The target is a PsbP C-terminal domain-containing protein from Desulfovibrio.

Target sequence: MIPLFREIRPVFRLLGMLLLLSAAGPASAQDFGWFELDIPPDWQAEEPRRLGGTWVLSLRNAEAGSQVSILVGKTAGPPDAADVAGLLRAATGVPEPARRLKGRWLFAGKDAQGVDTACVVSADRKAGLYLAVLRSGGAAPAEALLAGLRSKKYPALLPR

Starting minibinder sequence: MTEVERFKALVDEAWRRMEELLEQLDASGGGDARLYREFVAAIRDYLRFLREIFEAKERAARQ

Co-folded model of the target and the binder:
């Protein structure tokens, strides 16, 4: 492989991202592979992180005091939304147990620091994937952000 | 070191610990209750320090 071709590839990826962002109007649409998200200007995202087969995106709206984390991952064997919800409930310290509703697993309550916290976990069993949405703070700003969450390839992951 | 940089370092450390514990849980077949509790605690630290980054950025922006 010629070194010039290696150096040119990062430029093409950057140009592709800029074209996608300019097509989104005032909200910045971004494609994360498993889903797309329209990120409004009052939300700031951290750099995504990966843990084995799990991917994490975290966003915050400072004015609204609202935070959202979106996790996508695999488990060995079929994904179980209840197990993922149980893990996240334990990690946040929300005392209310997770409950099944409309084929999804949810919990809501105050975390160990007294912050309003809610989680919805969905699974796409055919794809072997789960998607968890963990919210902290104000519910209405988080609902507005999540209204821009879409997936053509994995609609079963959407928390609707 | 700034407050933001300090919390970013704590987030990175919690993440590395999550990676190590996940590897150990996989090697043990997932049945080790102590490893599971440690993994839960590492996730808790990650989420807590992540919130601290956002709050530290907000404090720095208000100054």
């Amino acid at each position: 492989m010629i070194p010039l071709f290696r150096e040119i590839r990062p430029v093409f990826r950057l140009l592709g991202m800029l074209l996608l962002l300019s097509a989104a109007g005032p909200a910045s649409a971004q494609d994360f592979g498993w889903f797309e998200l329209d990120i409004p200007p009052d939300w700031q995202a951290e750099e995504p992180r990966r843990l084995g087969g799990t991917w994490v995106l975290s966003l915050r709206n400072a004015e609204a005091g609202s935070q959202v984390s979106i996790l996508v991952g695999k488990t060995a064997g079929p994904p179980d939304a209840a197990d993922v919800a149980g893990l996240l409930r334990a990690a946040t310290g929300v005392p209310e147990p997770a409950r099944r509703l409309k084929g999804r697993w949810l919990f809501a309550g105050k975390d160990a620091q007294g912050v309003d916290t809610a989680c919805v976990v969905s699974a796409d069993r055919k794809a072997g994937l789960y998607l968890a949405v963990l919210r902290s703070g104000g519910a209405a700003p988080a609902e507005a952000l999540l209204a821009g969450l879409r997936s053509k390839k994995y609609p079963a992951l959407l928390p609707r | 070191m700034t407050e933001v940089e300090r919390f970013k370092a704590l987030v990175d450390e919690a993440w590395r610990r999550m990676e190590e514990l996940l590897e150990q849980l996989d090697a043990s077949g997932g049945g080790d209750a102590r490893l599971y509790r440690e993994f839960v605690a590492a996730i808790r630290d990650y989420l807590r320090f992540l919130r601290e980054i956002f709050e530290a950025k907000e404090r720095a922006a208000r100054q």

Every structure and binding effect described here is computed rather than measured.

## F54W and K57R

The binder's Phe54 rests against the target's Glu46, Leu59, Arg60 and Gln67, and its Lys57 forms a salt bridge with that glutamate. Would the F54W/K57R mutant outcompete the starting design? Yes, it is predicted to, and it becomes the parent sequence.

Trp54 adds a hydrogen bond to target Glu46 and reaches target Ser58, which binder Leu50 releases. Arg57 keeps the bridge. Either the broader ring or the arginine could be helping.

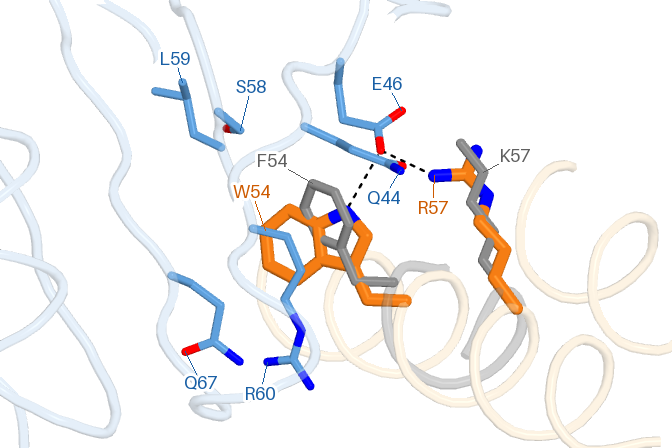
F54W and K57R near target Glu46, Ser58 and Arg60, with old side chains gray, new ones orange and target residues blue. These views use one predicted model apiece and draw its polar contacts as dashes; the text goes by what most predictions agree on, which may be fewer bonds.

## L22M and F39P

Binder Leu22 and Phe39 both touch target Leu51, and Phe39 also meets target Leu87. Should L22M and F39P go into affinity maturation? No; predicted binding collapses.

No reliable pose emerges. Proline, lacking a backbone amide hydrogen, probably disrupts the second helix, though methionine may contribute.

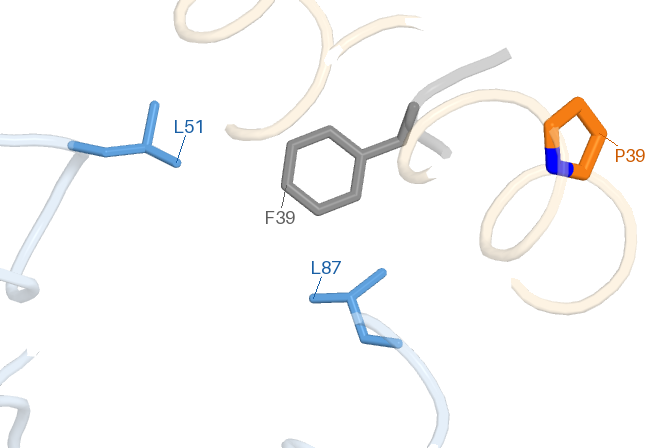
F39P overlaid on the parent pose, beside target Leu51 and Leu87.

## R44I

Binder Arg44 only grazes the target's Ala90 and Ala91. Would R44I count as an affinity-maturing swap? No, it erodes computed affinity.

Ile44 settles against target Ala91 and Thr92, but contacts rearrange elsewhere, and binder Trp15 loses its hydrogen bond to the backbone of target Arg50. Those shifts may outweigh the local gain.

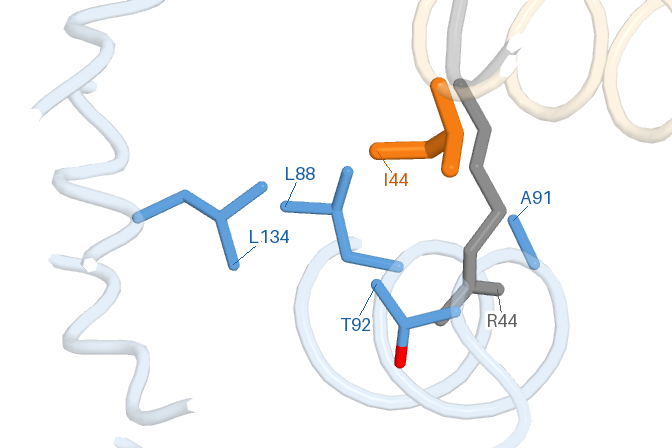
R44I near target Ala91 and Thr92, with the old binder overlaid on the new pose.

## E19D and Y36F

Binder Glu19 lies against target Leu51, and binder Tyr36 against target Leu87. Would the E19D/Y36F mutant beat the parent sequence to the target? No, it is expected to lose badly.

Both contacts survive, so they do not explain the drop. Aspartate's poor fit in helices is one possibility.

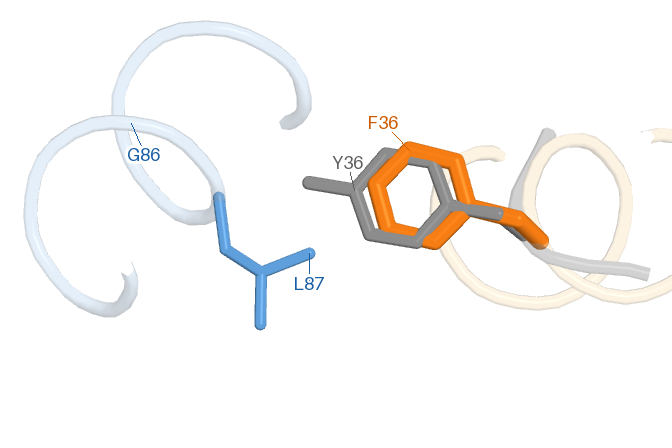
Y36F beside target Gly86 and Leu87.

## D12Y and E19P

Binder Asp12 forms a salt bridge with target Arg49, while binder Glu19 touches target Leu51. Do D12Y and E19P belong in a maturation round? No; they severely undermine modelled binding.

The mutant cannot be placed with confidence. Tyrosine removes a complementary charge and proline likely distorts the first helix; either could be responsible.

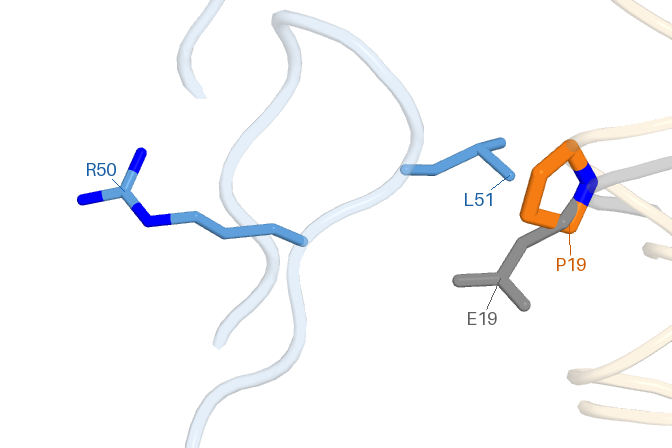
E19P overlaid on the parent pose, near target Arg50 and Leu51.

## L47M and E58M

Binder Leu47 contacts target Leu134, and binder Glu58 pairs with the target's Arg60 while touching its Ala62. Would L47M with E58M mature affinity? No, predicted affinity falls.

The methionines keep the contacts with target Leu134 and Ala62, but neutral Met58 cannot form the salt bridge, which is the likelier cost.

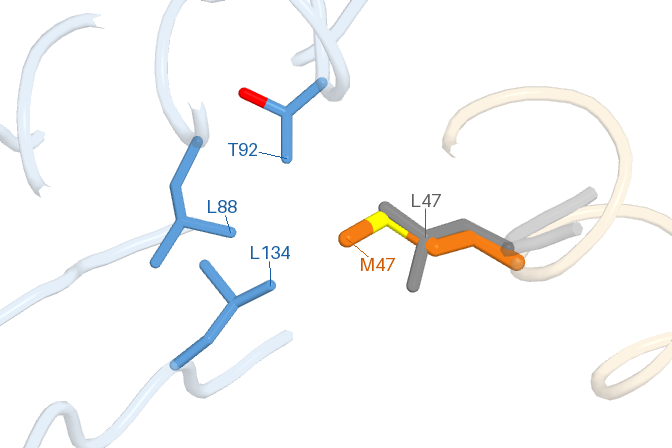
L47M near target Leu88, Thr92 and Leu134.

## I43K and R57G

Binder Ile43 nestles against target Leu87 and Ala91, and binder Arg57 bridges to target Glu46. Would the I43K/R57G mutant outcompete the parent sequence? No, it is predicted to fall far behind.

There is no dependable pose to inspect. Plausibly, lysine puts charge on a nonpolar patch, while glycine removes a bridge and loosens the helix.

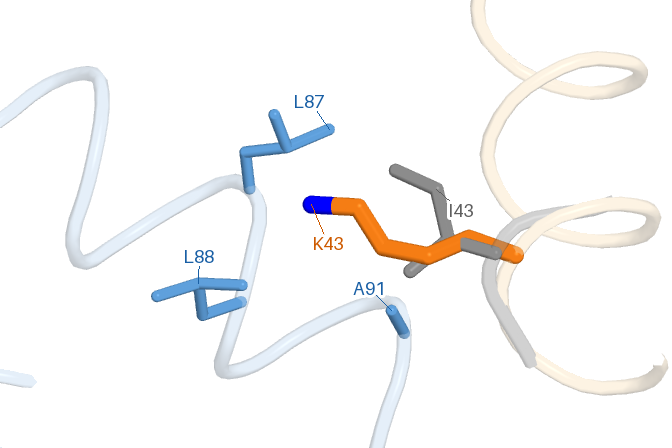
I43K overlaid on the parent pose, by target Leu87 and Ala91.

## V11E and V40L

Binder Val11 brushes target Arg49, and binder Val40 sits on target Ala90 and Ala91. Should V11E and V40L go forward? No; they greatly weaken computed binding.

Glu11 gains a salt bridge to target Arg49 and Leu40 adds target Leu87, yet binder Trp54 loses its hydrogen bond and its contact with target Leu59. Extra bulk at position 40 may change how the helix sits.

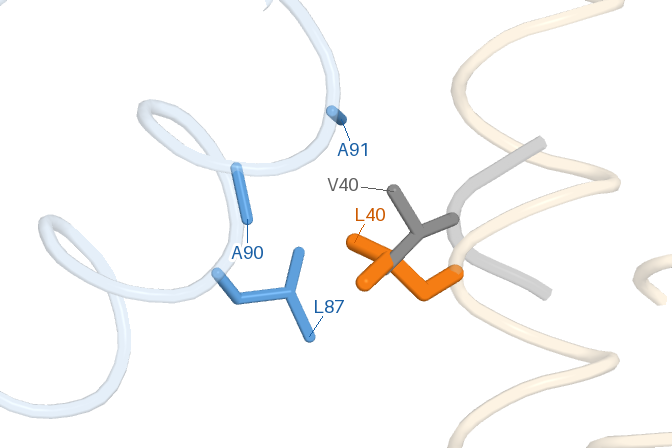
V40L against target Leu87, Ala90 and Ala91.

## D26N and R48V

Neither Asp26 nor Arg48 of the binder touches the target consistently. Would D26N with R48V be an affinity-maturing change? Yes, it raises predicted affinity, and both swaps join the parent sequence.

Asn26 skims target Pro3 and Phe5, and Val48 skims target Gln113. Such faint contacts explain little, and neither swap can be credited alone.

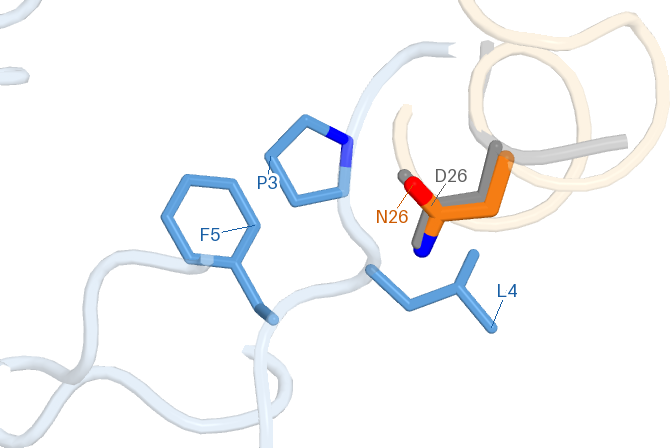
D26N near target Pro3, Leu4 and Phe5.

## I53L

Binder Ile53, in the second helix, has no lasting contact with the target. Would the I53L mutant win out over the parent sequence? Yes, it is expected to, and the swap is carried forward.

Leu53 also stays off the target, but binder Arg51 now meets target Gln67. Leucine suits helices better than beta-branched isoleucine, so it may steady this stretch.

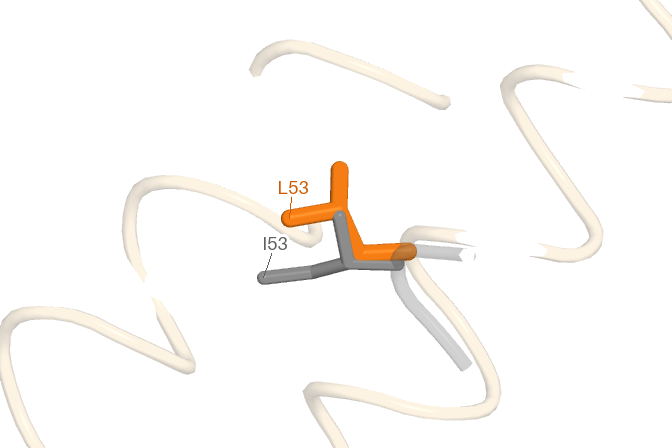
I53L, with no target residue close enough to draw.

## Y46R

Binder Tyr46 lies against target Arg49. Should Y46R enter the maturation round? No; predicted binding drops steeply.

No trustworthy pose results. An aromatic ring is a good partner for arginine, whereas a second positive charge probably repels it.

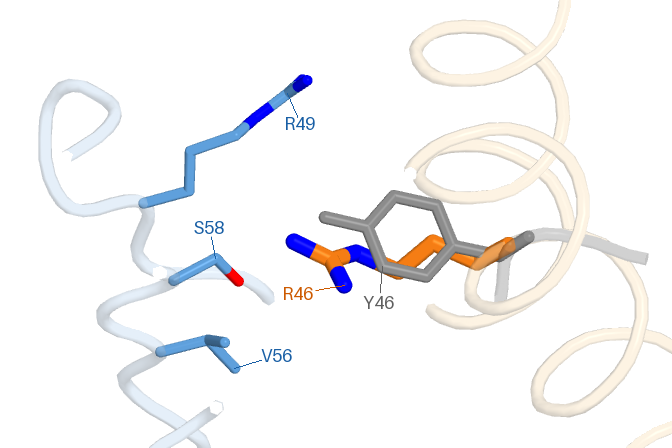
Y46R near target Arg49, Val56 and Ser58.

## L50N and W54L

Binder Leu50 touches target Glu46, while binder Trp54 spans the target's Glu46, Ser58, Leu59, Arg60 and Gln67. Would L50N with W54L count as maturation? No, it lowers modelled affinity.

Asn50 only brushes target Ser58 and Gln67. Leu54 gives up the hydrogen bond, along with target Ser58 and Leu59. Thinner nonpolar coverage of these strands may be the cause.

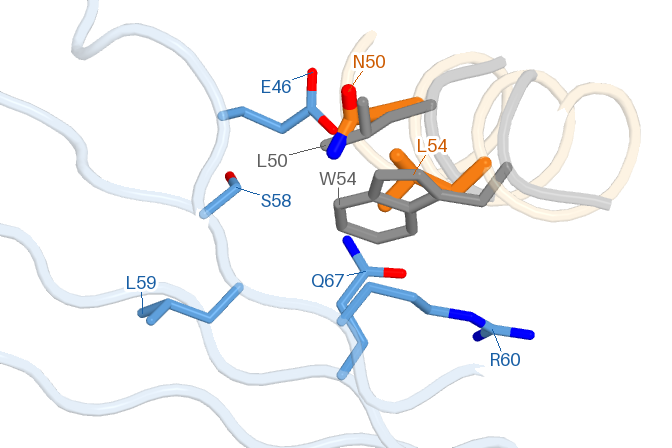
W54L and L50N near target Glu46, Ser58, Arg60 and Gln67.

## I43V and L47H

Binder Ile43 contacts target Leu87 and Ala91, and binder Leu47 contacts target Leu134. Would the I43V/L47H mutant outcompete the parent sequence? No, it is predicted to lose.

The smaller Val43 keeps both partners. His47 leaves target Leu134 for target Thr92 and a hydrogen bond to target Asp111, which apparently fails to repay the lost hydrophobic packing.

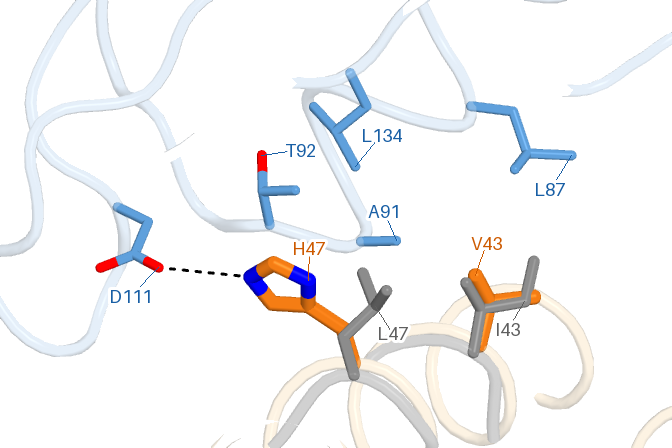
L47H and I43V among target Leu87, Ala91, Thr92, Asp111 and Leu134.

## M18H and N26S

Binder Met18 leans on target Leu51, while binder Asn26 holds no stable contact. Are M18H and N26S worth taking into maturation? No; they sharply reduce computed binding.

Neither new residue engages the target. The binder shifts, and its Leu22 and Phe39 also lose target Leu51, suggesting that polar histidine unsettles this hydrophobic cluster.

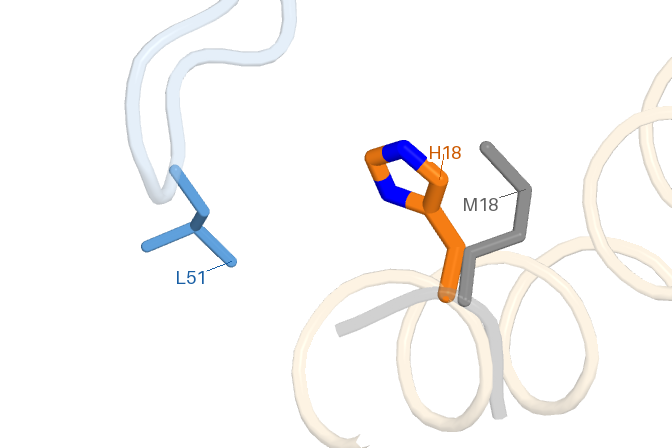
M18H beside target Leu51.

## R51T

Binder Arg51 rests on target Gln67. Would R51T be considered affinity-maturing? No, predicted affinity stays about flat, and the parent sequence is kept.

Thr51 adds a hydrogen bond to that glutamine, while binder Trp54 loses its own and trades target Ser58 and Leu59 for target Gln44. These changes may cancel, or simply matter little.

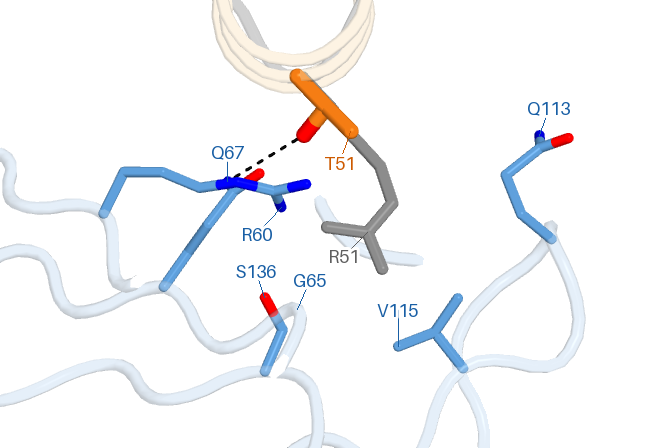
R51T near target Gln67, Gln113 and Val115.

## Y36M and V40Y

Binder Tyr36 covers target Leu87, and binder Val40 covers target Ala90 and Ala91. Would the Y36M/V40Y mutant displace the parent sequence from the target? No, it is expected to bind less well.

Met36 disengages, and Tyr40 takes target Leu87 and Ala90. Binder Ile43 and Arg44 lose contacts on the same target helix, so the large ring may be crowding them away.

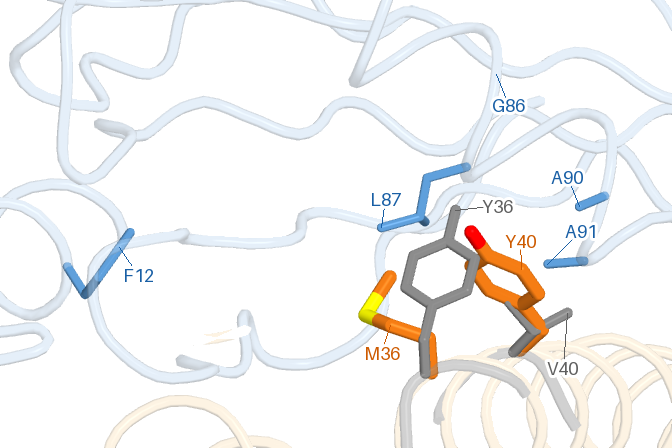
V40Y and Y36M by target Leu87, Ala90 and Ala91.

## L22I and E58V

Binder Leu22 meets target Leu51, and binder Glu58 engages target Arg60 and Ala62. Should L22I and E58V go into the maturation round? No; modelled binding is far weaker.

Ile22 keeps its partner, but Val58 forfeits the salt bridge and scarcely reaches the alanine. Nearby, binder Arg51 and Trp54 shed contacts. Both the lost charge and the beta-branching within helices could contribute.

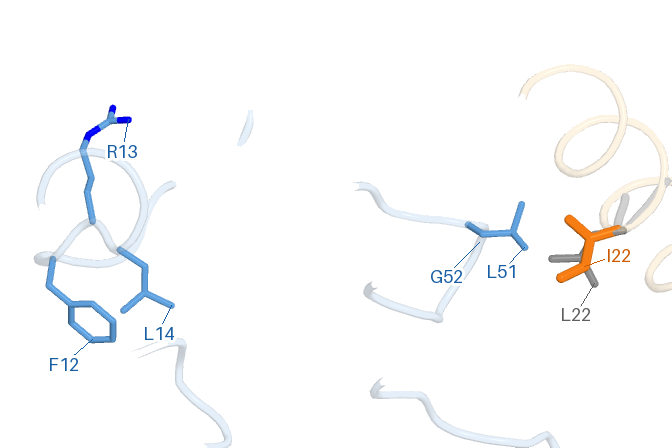
L22I near target Phe12, Leu51 and Gly52.

## S28A and W54F

Binder Ser28 has no regular target partner, while binder Trp54 hydrogen-bonds to target Glu46 and covers the neighboring strands. Would S28A with W54F mature affinity? No, computed affinity is roughly unchanged, so neither swap is kept.

Ala28 stays off the target, and Phe54 retains target Glu46, Arg60 and Gln67 without the hydrogen bond. Unless alanine is compensating, either aromatic ring seems adequate.

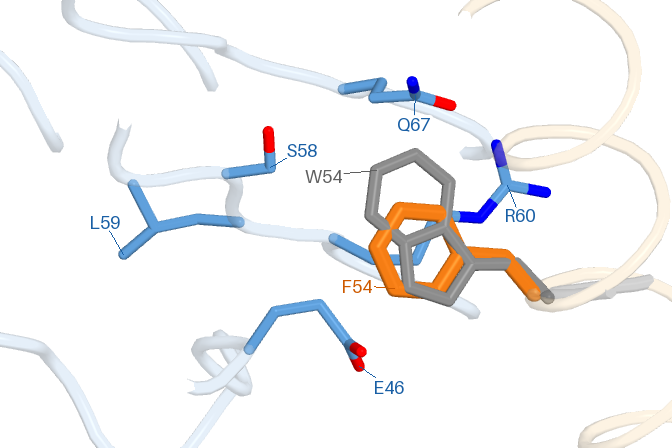
W54F near target Glu46, Arg60 and Gln67.

## M18L and E58Y

Binder Met18 touches target Leu51, and binder Glu58 bridges to the target's Arg60 while resting on its Ala62. Would the M18L/E58Y mutant outcompete the parent sequence? No, the prediction puts it behind.

Leu18 keeps target Leu51 and Tyr58 keeps target Ala62. The missing salt bridge is again the likely cost, though it is not tested alone.

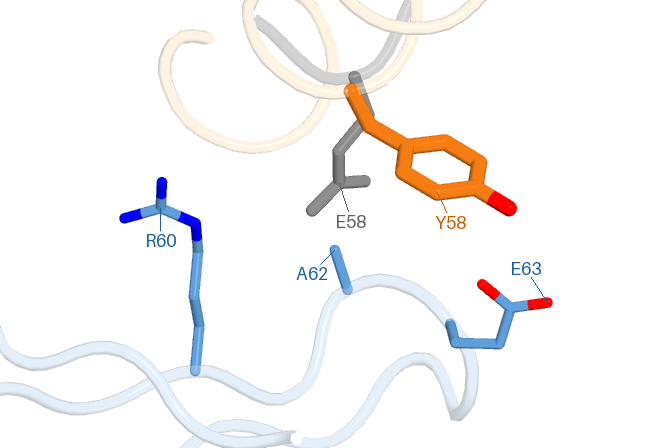
E58Y beside target Arg60, Ala62 and Glu63.

## What the predictions favor

The best design carries D26N, R48V, I53L, F54W and K57R. It has a confidently modelled interface and is predicted to bind far better than the start.

Final sequence: MTEVERFKALVDEAWRRMEELLEQLNASGGGDARLYREFVAAIRDYLVFLRELWEARERAARQ

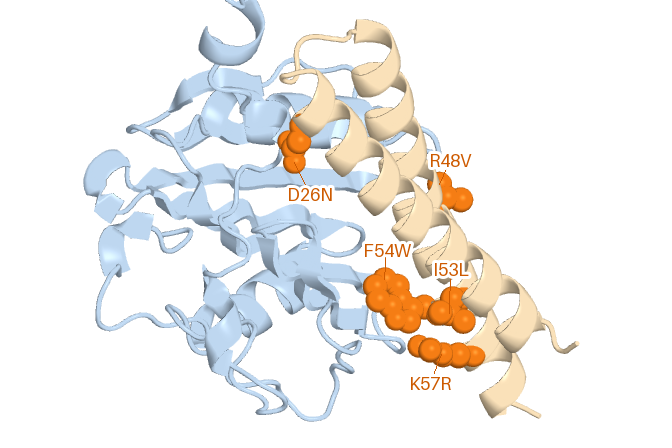
The final complex, with the target pale blue, the binder pale orange and the changed side chains as orange spheres.

The predictions favor a hydrophobic center. The binder's Trp15, Met18, Leu22 and Phe39 surround target Leu51. Its Tyr36, Val40 and Ile43 cover the target helix from Leu87 to Ala91, with a compact side chain apparently preferred at 40, and its Leu47 reaches target Leu134.

Around that center, they favor aromatic rings and complementary charges. Binder Tyr46 and Asp12 serve target Arg49, an aromatic at binder position 54 covers the strands, binder Arg57 pairs with target Glu46, and binder Glu58 pairs with target Arg60. Away from the main contacts, they favor binder Leu53, and Asn26 together with Val48.

They disfavor arginine at binder position 46 and isoleucine at 44. Less certainly, since these swaps come in pairs, they argue against proline or glycine within the helices, polar residues in the hydrophobic center, extra bulk at 40 and loss of the acid at 58.